The target is antibiotic biosynthesis monooxygenase from an Acidobacteriota bacterium.

Target sequence: MKDEPNIARLWTGQTTHQEAEAYYRHVREKVIPKLKEIEGHKAAYVLCRPIGERIEFLVMTVWDSMTSIRKFAGAEAERAVVAPEAKAVLFSFDEFVRHYEILS

Starting nanobody, numbered sequentially along the chain: EVQLQESGGGLVQAGGSLRLSCAASGRIDSIAAVGWFRQAPGKEREFVAEISWLIGYGYYADSVKGRFTISRDNAKNTVYLQMNSLKPEDTAVYYCAARTYASREYDYWGQGTQVTVSS

Predicted starting complex, target first:
């Protein structure tokens, strides 16, 4: 029986320098714990880098299938899930995410 | 509701090094960033460096880039300012300050520690 690859779900958003801590705190304290409750969720990685006067965040979550992602994101899985708390501190963000099969 | 206490100041010769500490207590969970400022006699207080509390991203004034390093010890709720290649122009009272998520301004300040760099 062939195993399906795990799926990486990538989203980016930007904050000002001043709002970066509030955004990361929200993700760490509210988003990541809720993801862990969803069957099929495997991991979450929050990356950041400076871009001029802003901070770019890349959030990569890892899932066992697109079916599991839809439990989180709904039927239109490519649409980003961005909580109101996050929208309040984001300067800009992806409205749509990208999914990748993890080969290694 | 955030309390800050500086330490580590003193007299040092030009070219030398000092390490300042800023111990934070009270509502630690409210802290978004800790910064260092300095004020020389007859001059305005100026920004030196800042570290974001959770992310750990440091930001520096141009006058100290490459010579000063800001860091945080997560276990001790303490921020450090490593000052290398000190110059007489670095002589000042150094203050640590905390910026909170609520106000987004530096509202909490330490008492200051004197750094004197002799030529």
């Amino acid at each position: 029986m062939k195993d399906e690859p795990n799926i990486a779900r990538l989203w980016t958003g930007q904050t000002t320098h001043q709002e970066a801590e509030a955004y990361y705190r929200h993700v760490r304290e509210k988003v990541i714990p809720k993801l862990k409750e969803i069957e099929g969720h495997k991991a979450a990685y929050v990356l950041c880098r400076p871009i001029g006067e802003r901070i770019e965040f890349l959030v990569m979550t890892v899932w066992d299938s697109m079916t599991s992602i839809r439990k989180f994101a709904g039927a239109e899985a490519e649409r980003a899930v961005v909580a109101p708390e996050a929208k309040a501190v984001l300067f800009s963000f992806d409205e749509f995410v990208r999914h990748y099969e993890i080969l290694s | 509701e955030v309390q800050l206490q500086e330490s580590g100041g003193g007299l040092v010769q030009a070219g030398g090094s000092l390490r300042l500490s800023c111990a934070a207590s009270g509502r630690i969970d409210s802290i978004a960033a800790v910064g260092w400022f300095r004020q020389a006699p007859g001059k305005e207080r100026e920004f030196v460096a800042e570290i974001s509390w959770l992310i750990g991203y440091g930001y520096y004034a141009d006058s100290v880039k490459g010579r000063f390093t800001i860091s945080r010890d997560n276990a001790k709720n303490t921020v450090y300012l490593q000052m290398n290649s000190l110059k007489p122009e670095d002589t000042a009272v150094y203050y640590c300050a905390a910026r909170t998520y609520a106000s987004r301004e530096y509202d909490y300040w330490g008492q200051g520690t004197q750094v004197t760099v002799s030529s």

All structures and effects described here are computed, and none comes from measurement.

## Leucine at 55

The first variant has leucine in place of the binder's Ile55, a CDR2 residue that packs against target Ala20, Glu21, Tyr24 and Phe57 and forms a backbone hydrogen bond to Glu21. After this mutation, the binder is predicted to hold the target more loosely than the starting design does. No reliable pose emerges. Leucine is equally large but branches farther from the backbone, so shape probably matters here.

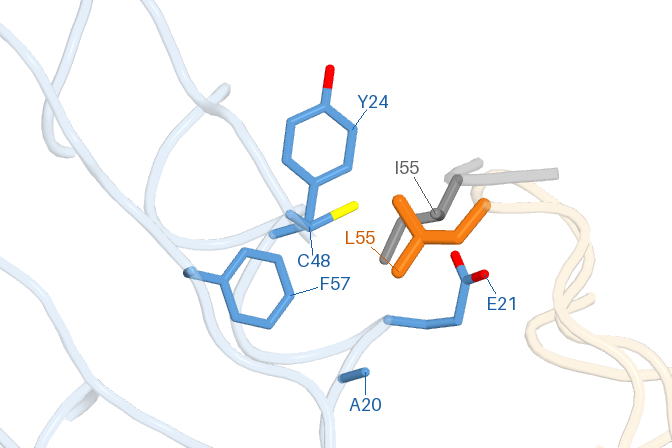
Leucine (orange) in place of Ile55 (gray), with target Ala20, Glu21, Tyr24 and Phe57 (blue). These views use one predicted model apiece and draw its polar contacts as dashes; the text counts only contacts that most of the models share.

## Phenylalanine at 55

Phenylalanine in place of the binder's Ile55 brings a ring to the same largely nonpolar patch. For the complex, this is a predicted affinity-reducing change. The binding mode is uncertain, and the ring may be too bulky for the space isoleucine fills.

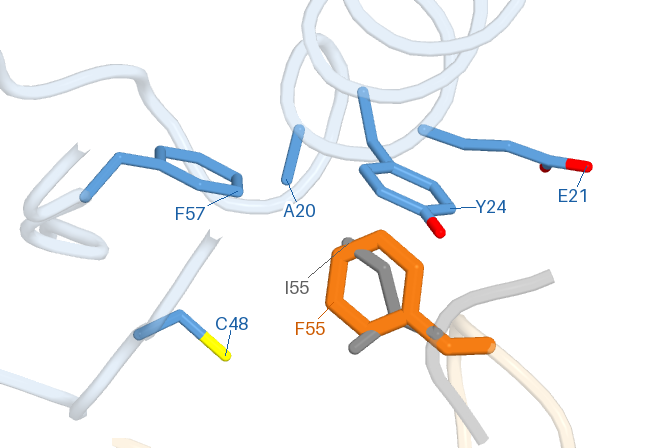
Phenylalanine in place of Ile55, near target Ala20, Glu21, Tyr24 and Phe57.

## Phenylalanine at 101

Phenylalanine stands in place of Tyr101, which reaches from CDR3 to Glu21, Ala22 and Arg25 on a target helix. With this mutation, predicted binding improves, and the variant becomes the current lead. The ring keeps all three contacts, although the binder's Glu50 loses its hydrogen bond to target His17. The hydroxyl had no evident partner, so removing it may lower the cost of shedding water.

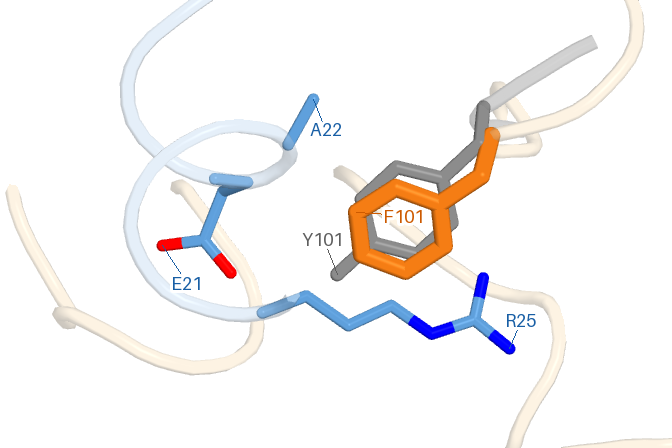
Phenylalanine in place of Tyr101, with target Glu21, Ala22 and Arg25.

## Glutamate at 101

Glutamate in place of Phe101 removes the ring that lies on target Glu21, Ala22 and Arg25. Against the current lead, it likely ties on binding, and phenylalanine stays.

Glu101 packs on target Arg25 and forms a salt bridge with it, but sits near the like-charged Glu21. The binder's Ile31 and Trp53 gain backbone hydrogen bonds to Arg25 and Glu21 respectively, and its Tyr57 bonds to the backbone of target Cys48, while Ser52 loses its bond to Glu21. Attraction plausibly offsets repulsion and lost packing.

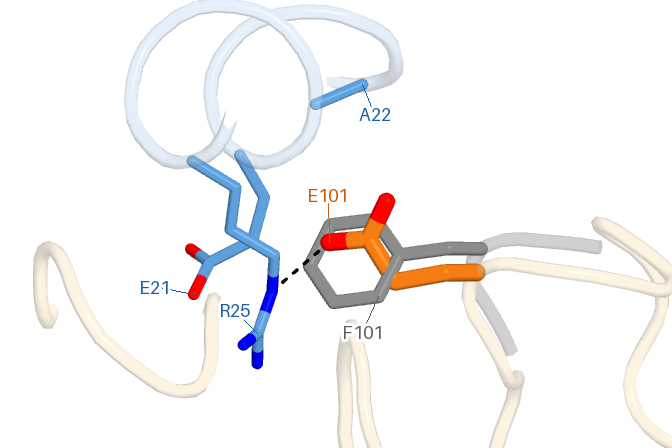
Glutamate in place of Phe101, with target Glu21, Ala22 and Arg25.

## Glutamine at 57

This variant has glutamine in place of Tyr57, the CDR2 residue resting on the target's strand residues Cys48, Pro50 and Ile55. After the mutation, the binder is expected to hold on far more loosely than the current lead. It cannot be placed with confidence. A flexible amide is probably a poor substitute for a flat ring on this nonpolar surface.

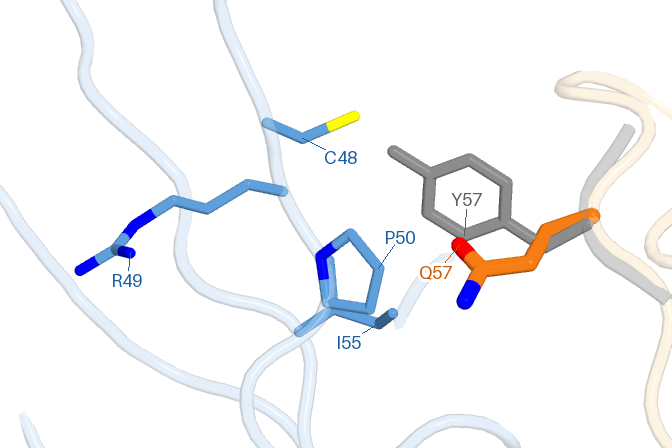
Glutamine in place of Tyr57, overlaid on the earlier pose, with target Cys48, Arg49, Pro50 and Ile55.

## Aspartate at 57, threonine at 104

Aspartate in place of the binder's Tyr57 is paired with threonine in place of Arg104, the CDR3 residue that forms a salt bridge with target Glu19. Together they are predicted to reduce affinity sharply, and no dependable pose results. The variant gives up both the ring on the target's strands and a charge pair, so the loss cannot be assigned to either.

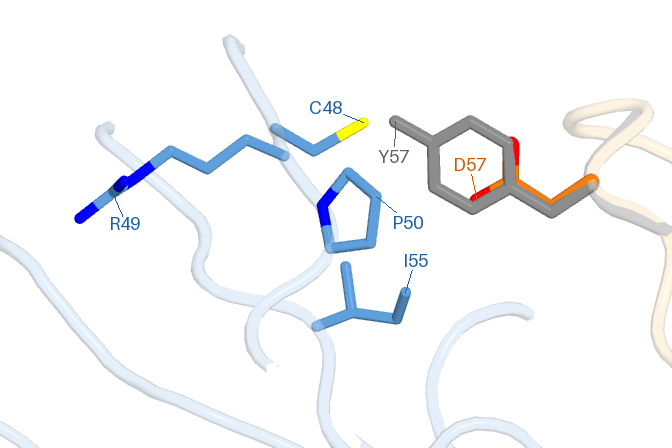
Aspartate in place of Tyr57, overlaid on the earlier pose, with target Cys48, Arg49, Pro50 and Ile55.

## Tryptophan at 101, lysine at 104

Tryptophan in place of Phe101 enlarges the ring on target Glu21, Ala22 and Arg25, while lysine in place of Arg104 changes the partner of target Glu19. With both, predicted binding holds steady, and the lead is unchanged. The binder adopts a different pose, however, in which neither new residue touches the target consistently. The tie therefore does not show that either suits the original site.

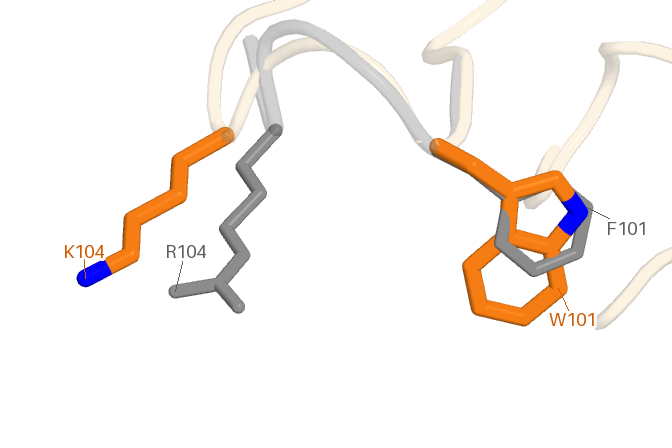
Tryptophan in place of Phe101 and lysine in place of Arg104, with the old binder overlaid on the new pose and no target residue near enough to draw.

## Threonine at 57

Threonine in place of the binder's Tyr57 puts a small side chain opposite target Cys48, Pro50 and Ile55. Against the current lead, it likely loses on binding by a wide margin. The model settles on no clear pose. Threonine keeps a hydroxyl but, like glutamine and aspartate, lacks the ring's reach and broad face, which appear to be what counts.

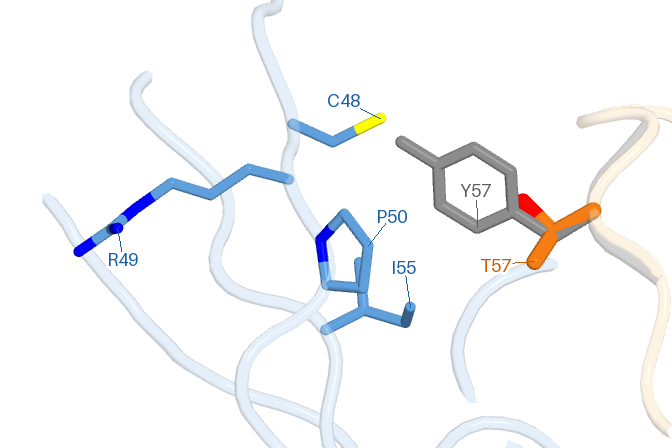
Threonine in place of Tyr57, overlaid on the earlier pose, with target Cys48, Arg49, Pro50 and Ile55.

## Leucine at 55 alongside Phe101

Leucine in place of the binder's Ile55, which touches target Ala20, Glu21, Tyr24 and Phe57, now comes on the Phe101 background. After this mutation, the predicted hold is far looser than the current lead's. The pose is again unresolved. The same direction on two backgrounds strengthens the inference that this patch selects for isoleucine's shape.

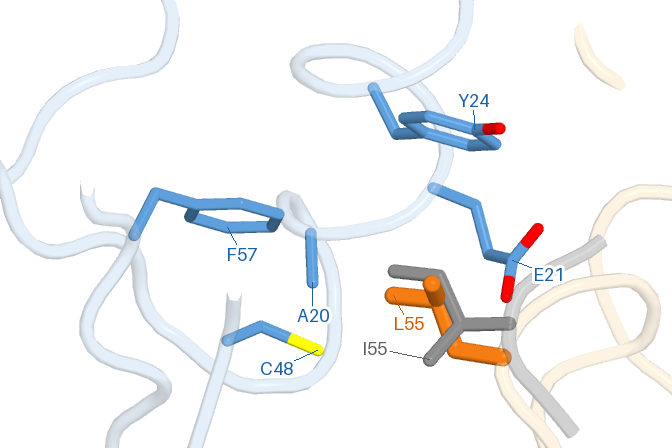
Leucine in place of Ile55, beside target Ala20, Glu21, Tyr24 and Phe57.

## Tyrosine at 104

Tyrosine in place of the binder's Arg104 changes the residue paired with target Glu19. In the modelled complex, this is an affinity-reducing change. No trustworthy pose is found. A neutral phenol cannot form the salt bridge, which probably accounts for the loss.

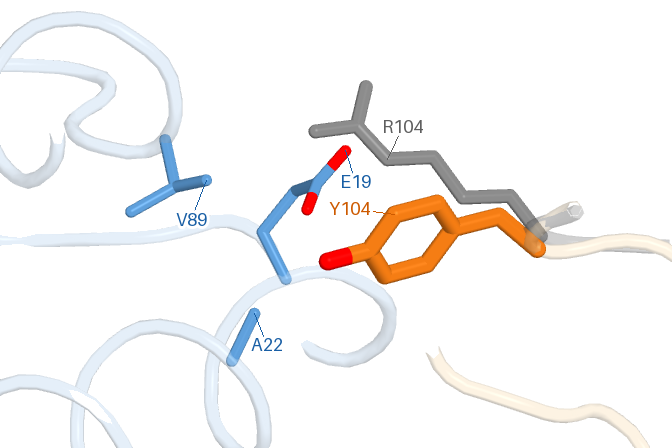
Tyrosine in place of Arg104, overlaid on the earlier pose, with target Glu19, Ala22 and Val89.

## Arginine at 101

Arginine in place of Phe101 brings a positive charge to the position facing target Glu21, Ala22 and Arg25. With it, predicted binding weakens, and the binder's placement becomes doubtful. Glutamate at this position can make up for the missing ring by pairing with Arg25, whereas arginine would probably be repelled.

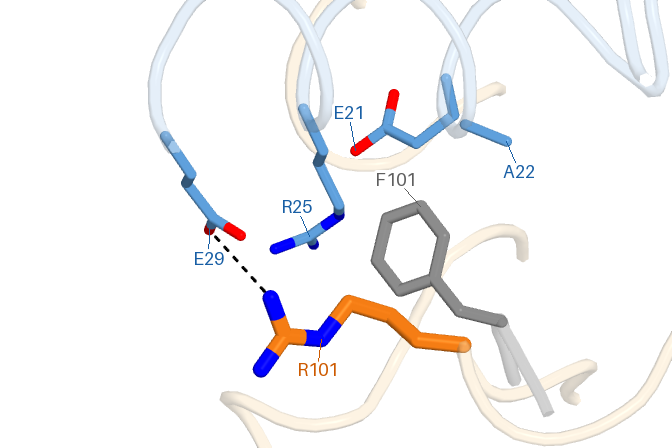
Arginine in place of Phe101, with target Glu21, Ala22, Arg25 and Glu29.

## Glutamine at 59, glutamate at 101

Glutamine in place of Tyr59, a CDR2 residue lying against target His17, accompanies glutamate in place of Phe101 on the target helix. Against the current lead, the pair likely ties on binding and is not carried forward.

Gln59 keeps the packing on His17 and adds a hydrogen bond to it. Glu101 again bridges to target Arg25 while close to Glu21. The backbones of binder Asp29 and Ile31 bond to Arg25, and binder Tyr57 bonds to the backbone of target Cys48, but the binder's Ile55 stops packing on Glu21. Since glutamate alone also ties, glutamine appears tolerated without clear benefit.

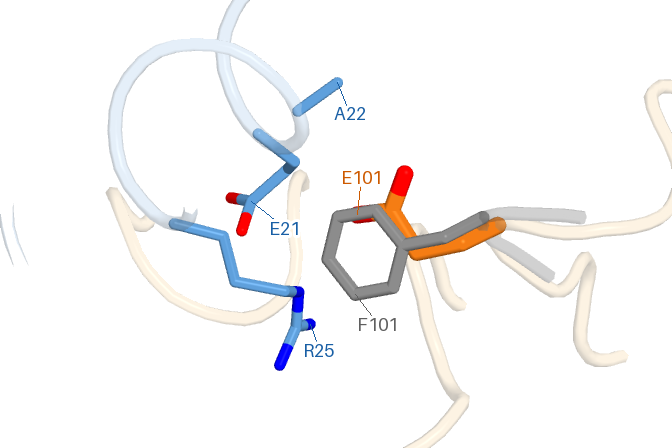
Glutamate in place of Phe101, shown with target Glu21, Ala22 and Arg25.

## Serine at 58

Serine stands in place of Gly58, a CDR2 residue with no lasting target contact. After this mutation, the binder is predicted to hold on more tightly than the current lead, which it replaces. Ser58 also stays clear of the target, but neighboring Tyr59 gains a hydrogen bond to target His17. The effect is probably indirect: serine is less flexible than glycine and may steady the backbone between Tyr57 and Tyr59.

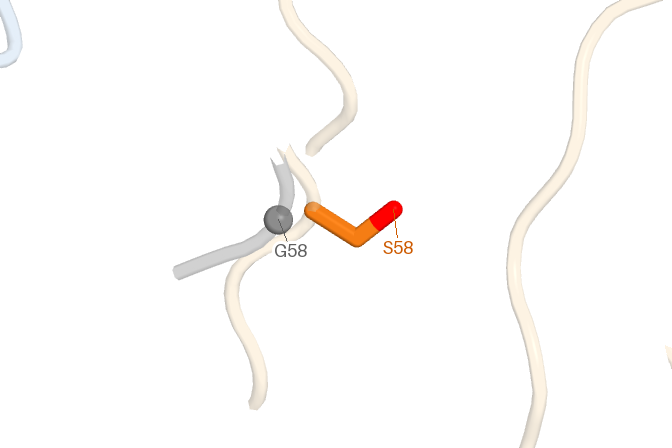
Serine in place of Gly58, with no target residue near enough to draw.

## Leucine at 52, arginine at 54

Two CDR2 mutations come together. Leucine is in place of Ser52, which packs on and hydrogen-bonds to target Glu21. Arginine is in place of Leu54, which touches target Glu21, Tyr24, Arg25 and Arg28 and bonds to Glu21 through its backbone. The pair is a predicted affinity-enhancing change and gives the new lead.

Leu52 packs on Glu21 without the hydrogen bond. Arg54 keeps the backbone bond but packs only on Arg28, despite their like charges. The binder's Glu50 regains its hydrogen bond to target His17 as Tyr59 loses its own, and binder Arg99 bonds to the backbone of target Gln18. A small shift in seating may help, but the local contacts do not explain the gain, and neither mutation can be credited alone.

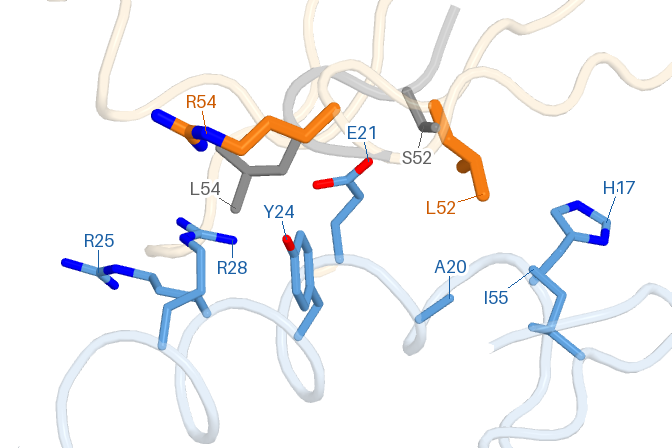
Leucine in place of Ser52 and arginine in place of Leu54, with target residues including Glu21, Tyr24, Arg25 and Arg28.

## Glycine at 107

Glycine in place of Asp107 removes a CDR3 side chain that makes no persistent target contact. With this mutation, computed binding holds steady, and aspartate is retained. Glycine makes no such contact either, consistent with a position outside the interface.

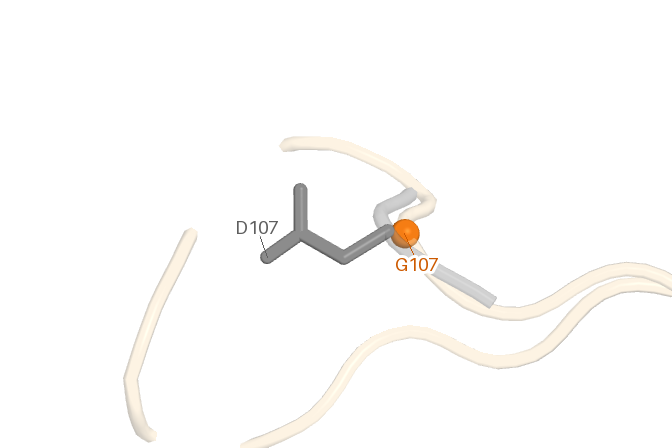
Glycine in place of Asp107, with no target residue close enough to show.

## Tyrosine at 52, glutamate at 55

Tyrosine in place of Leu52, which rests on target Glu21, is combined with glutamate in place of the binder's Ile55, which packs on Ala20, Glu21, Tyr24 and Phe57. Against the current lead, the variant likely loses heavily on binding. No convincing pose remains. An acid in a nonpolar patch beside Glu21 is a plausible cause, though crowding by tyrosine cannot be excluded.

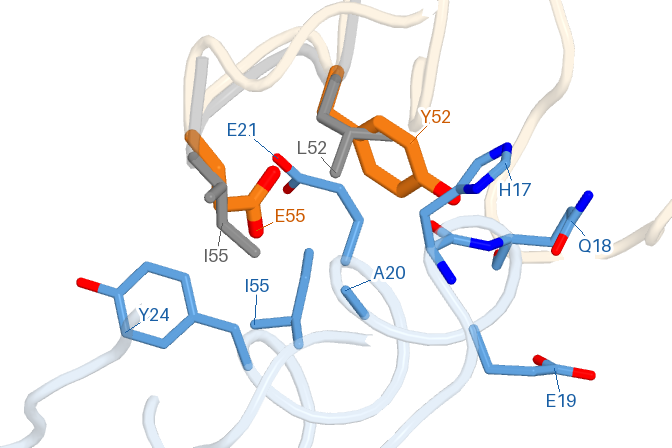
Tyrosine in place of Leu52 and glutamate in place of Ile55, overlaid on the earlier pose, with target residues including Ala20, Glu21 and Tyr24.

## Tryptophan at 101

Tryptophan in place of Phe101, the ring on target Glu21, Ala22 and Arg25, is now the sole mutation. After it, the binder is expected to hold on much more loosely than the current lead. Its orientation is left undetermined. The larger ring may not fit against the helix, which agrees with its lack of steady contact in the variant that also carries Lys104.

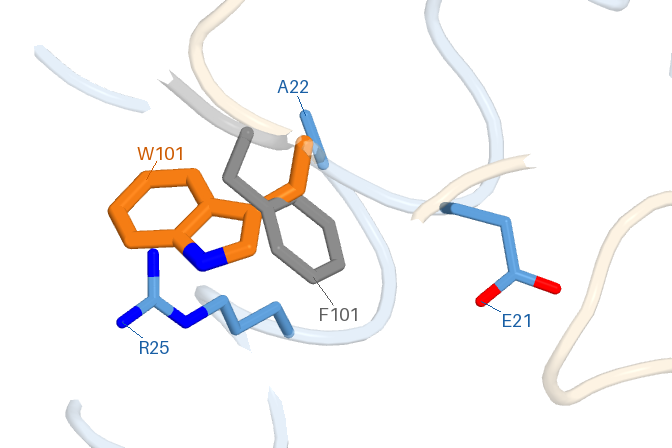
Tryptophan in place of Phe101, overlaid on the earlier pose, with target Glu21, Ala22 and Arg25.

## Tryptophan at 104

Tryptophan in place of the binder's Arg104 sets a large ring opposite target Glu19, the arginine's salt-bridge partner. For the complex, this is predicted to be strongly affinity-reducing. The pose is unreliable. As with tyrosine, aromatic bulk seems unable to replace the charge pair.

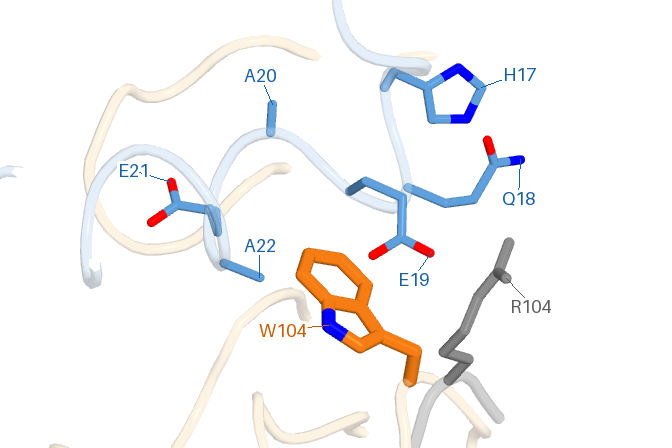
Tryptophan in place of Arg104, overlaid on the earlier pose, with target residues His17 through Ala22.

## Lysine at 55, valine at 101

Lysine in place of the binder's Ile55 alters the contact with target Ala20, Glu21, Tyr24 and Phe57, and valine in place of Phe101 alters the one with Glu21, Ala22 and Arg25. With both, predicted binding weakens greatly, and no well-defined complex emerges. Lysine brings charge to a largely nonpolar patch and valine offers less surface than the ring, so either or both may be responsible.

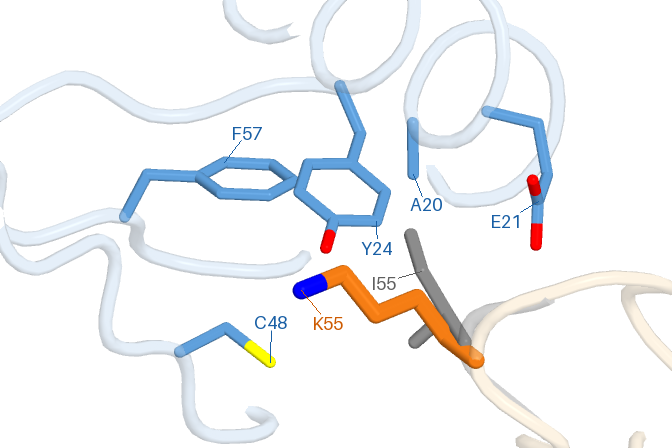
Lysine in place of Ile55, with target Ala20, Glu21, Tyr24 and Phe57.

## The resulting design and the target's preferences

The best design overall carries Leu52, Arg54, Ser58 and Phe101. Its interface is modelled with confidence, and it is predicted to bind far better than the starting nanobody.

Final sequence: EVQLQESGGGLVQAGGSLRLSCAASGRIDSIAAVGWFRQAPGKEREFVAEILWRIGYSYYADSVKGRFTISRDNAKNTVYLQMNSLKPEDTAVYYCAARTFASREYDYWGQGTQVTVSS

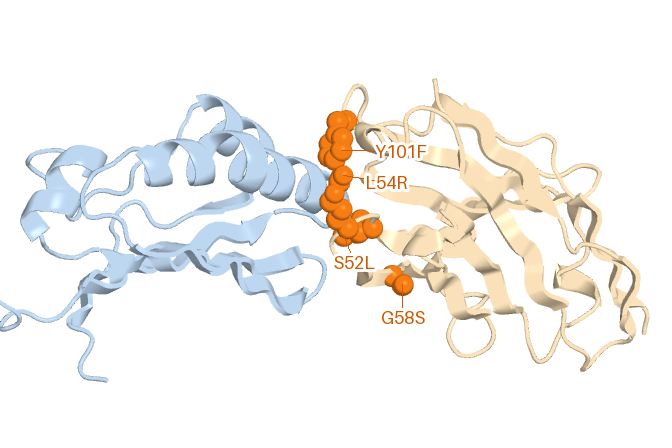
The final complex, with the target pale blue, the binder pale orange and the side chains that differ from the start as orange spheres.

The predictions favor a binder that surrounds target Glu21 while reaching the adjacent strands. In CDR2, the backbones of Trp53, Arg54 and Ile55 hydrogen-bond to Glu21. Binder position 55 favors isoleucine against target Ala20, Tyr24 and Phe57, and position 57 favors tyrosine's broad ring across target Cys48, Arg49, Pro50 and Ile55.

In CDR3, position 101 favors phenylalanine on the helix, with glutamate a roughly equal alternative that pairs with target Arg25. Position 104 favors arginine opposite target Glu19. Serine at 58 seems to help indirectly, while Leu52 and Arg54 are supported only as a pair.

The predictions argue against leucine or phenylalanine at 55, smaller polar residues at 57, arginine or tryptophan at 101, and aromatic residues at 104. Charge at 55 also looks unfavorable, although it appears only alongside other mutations.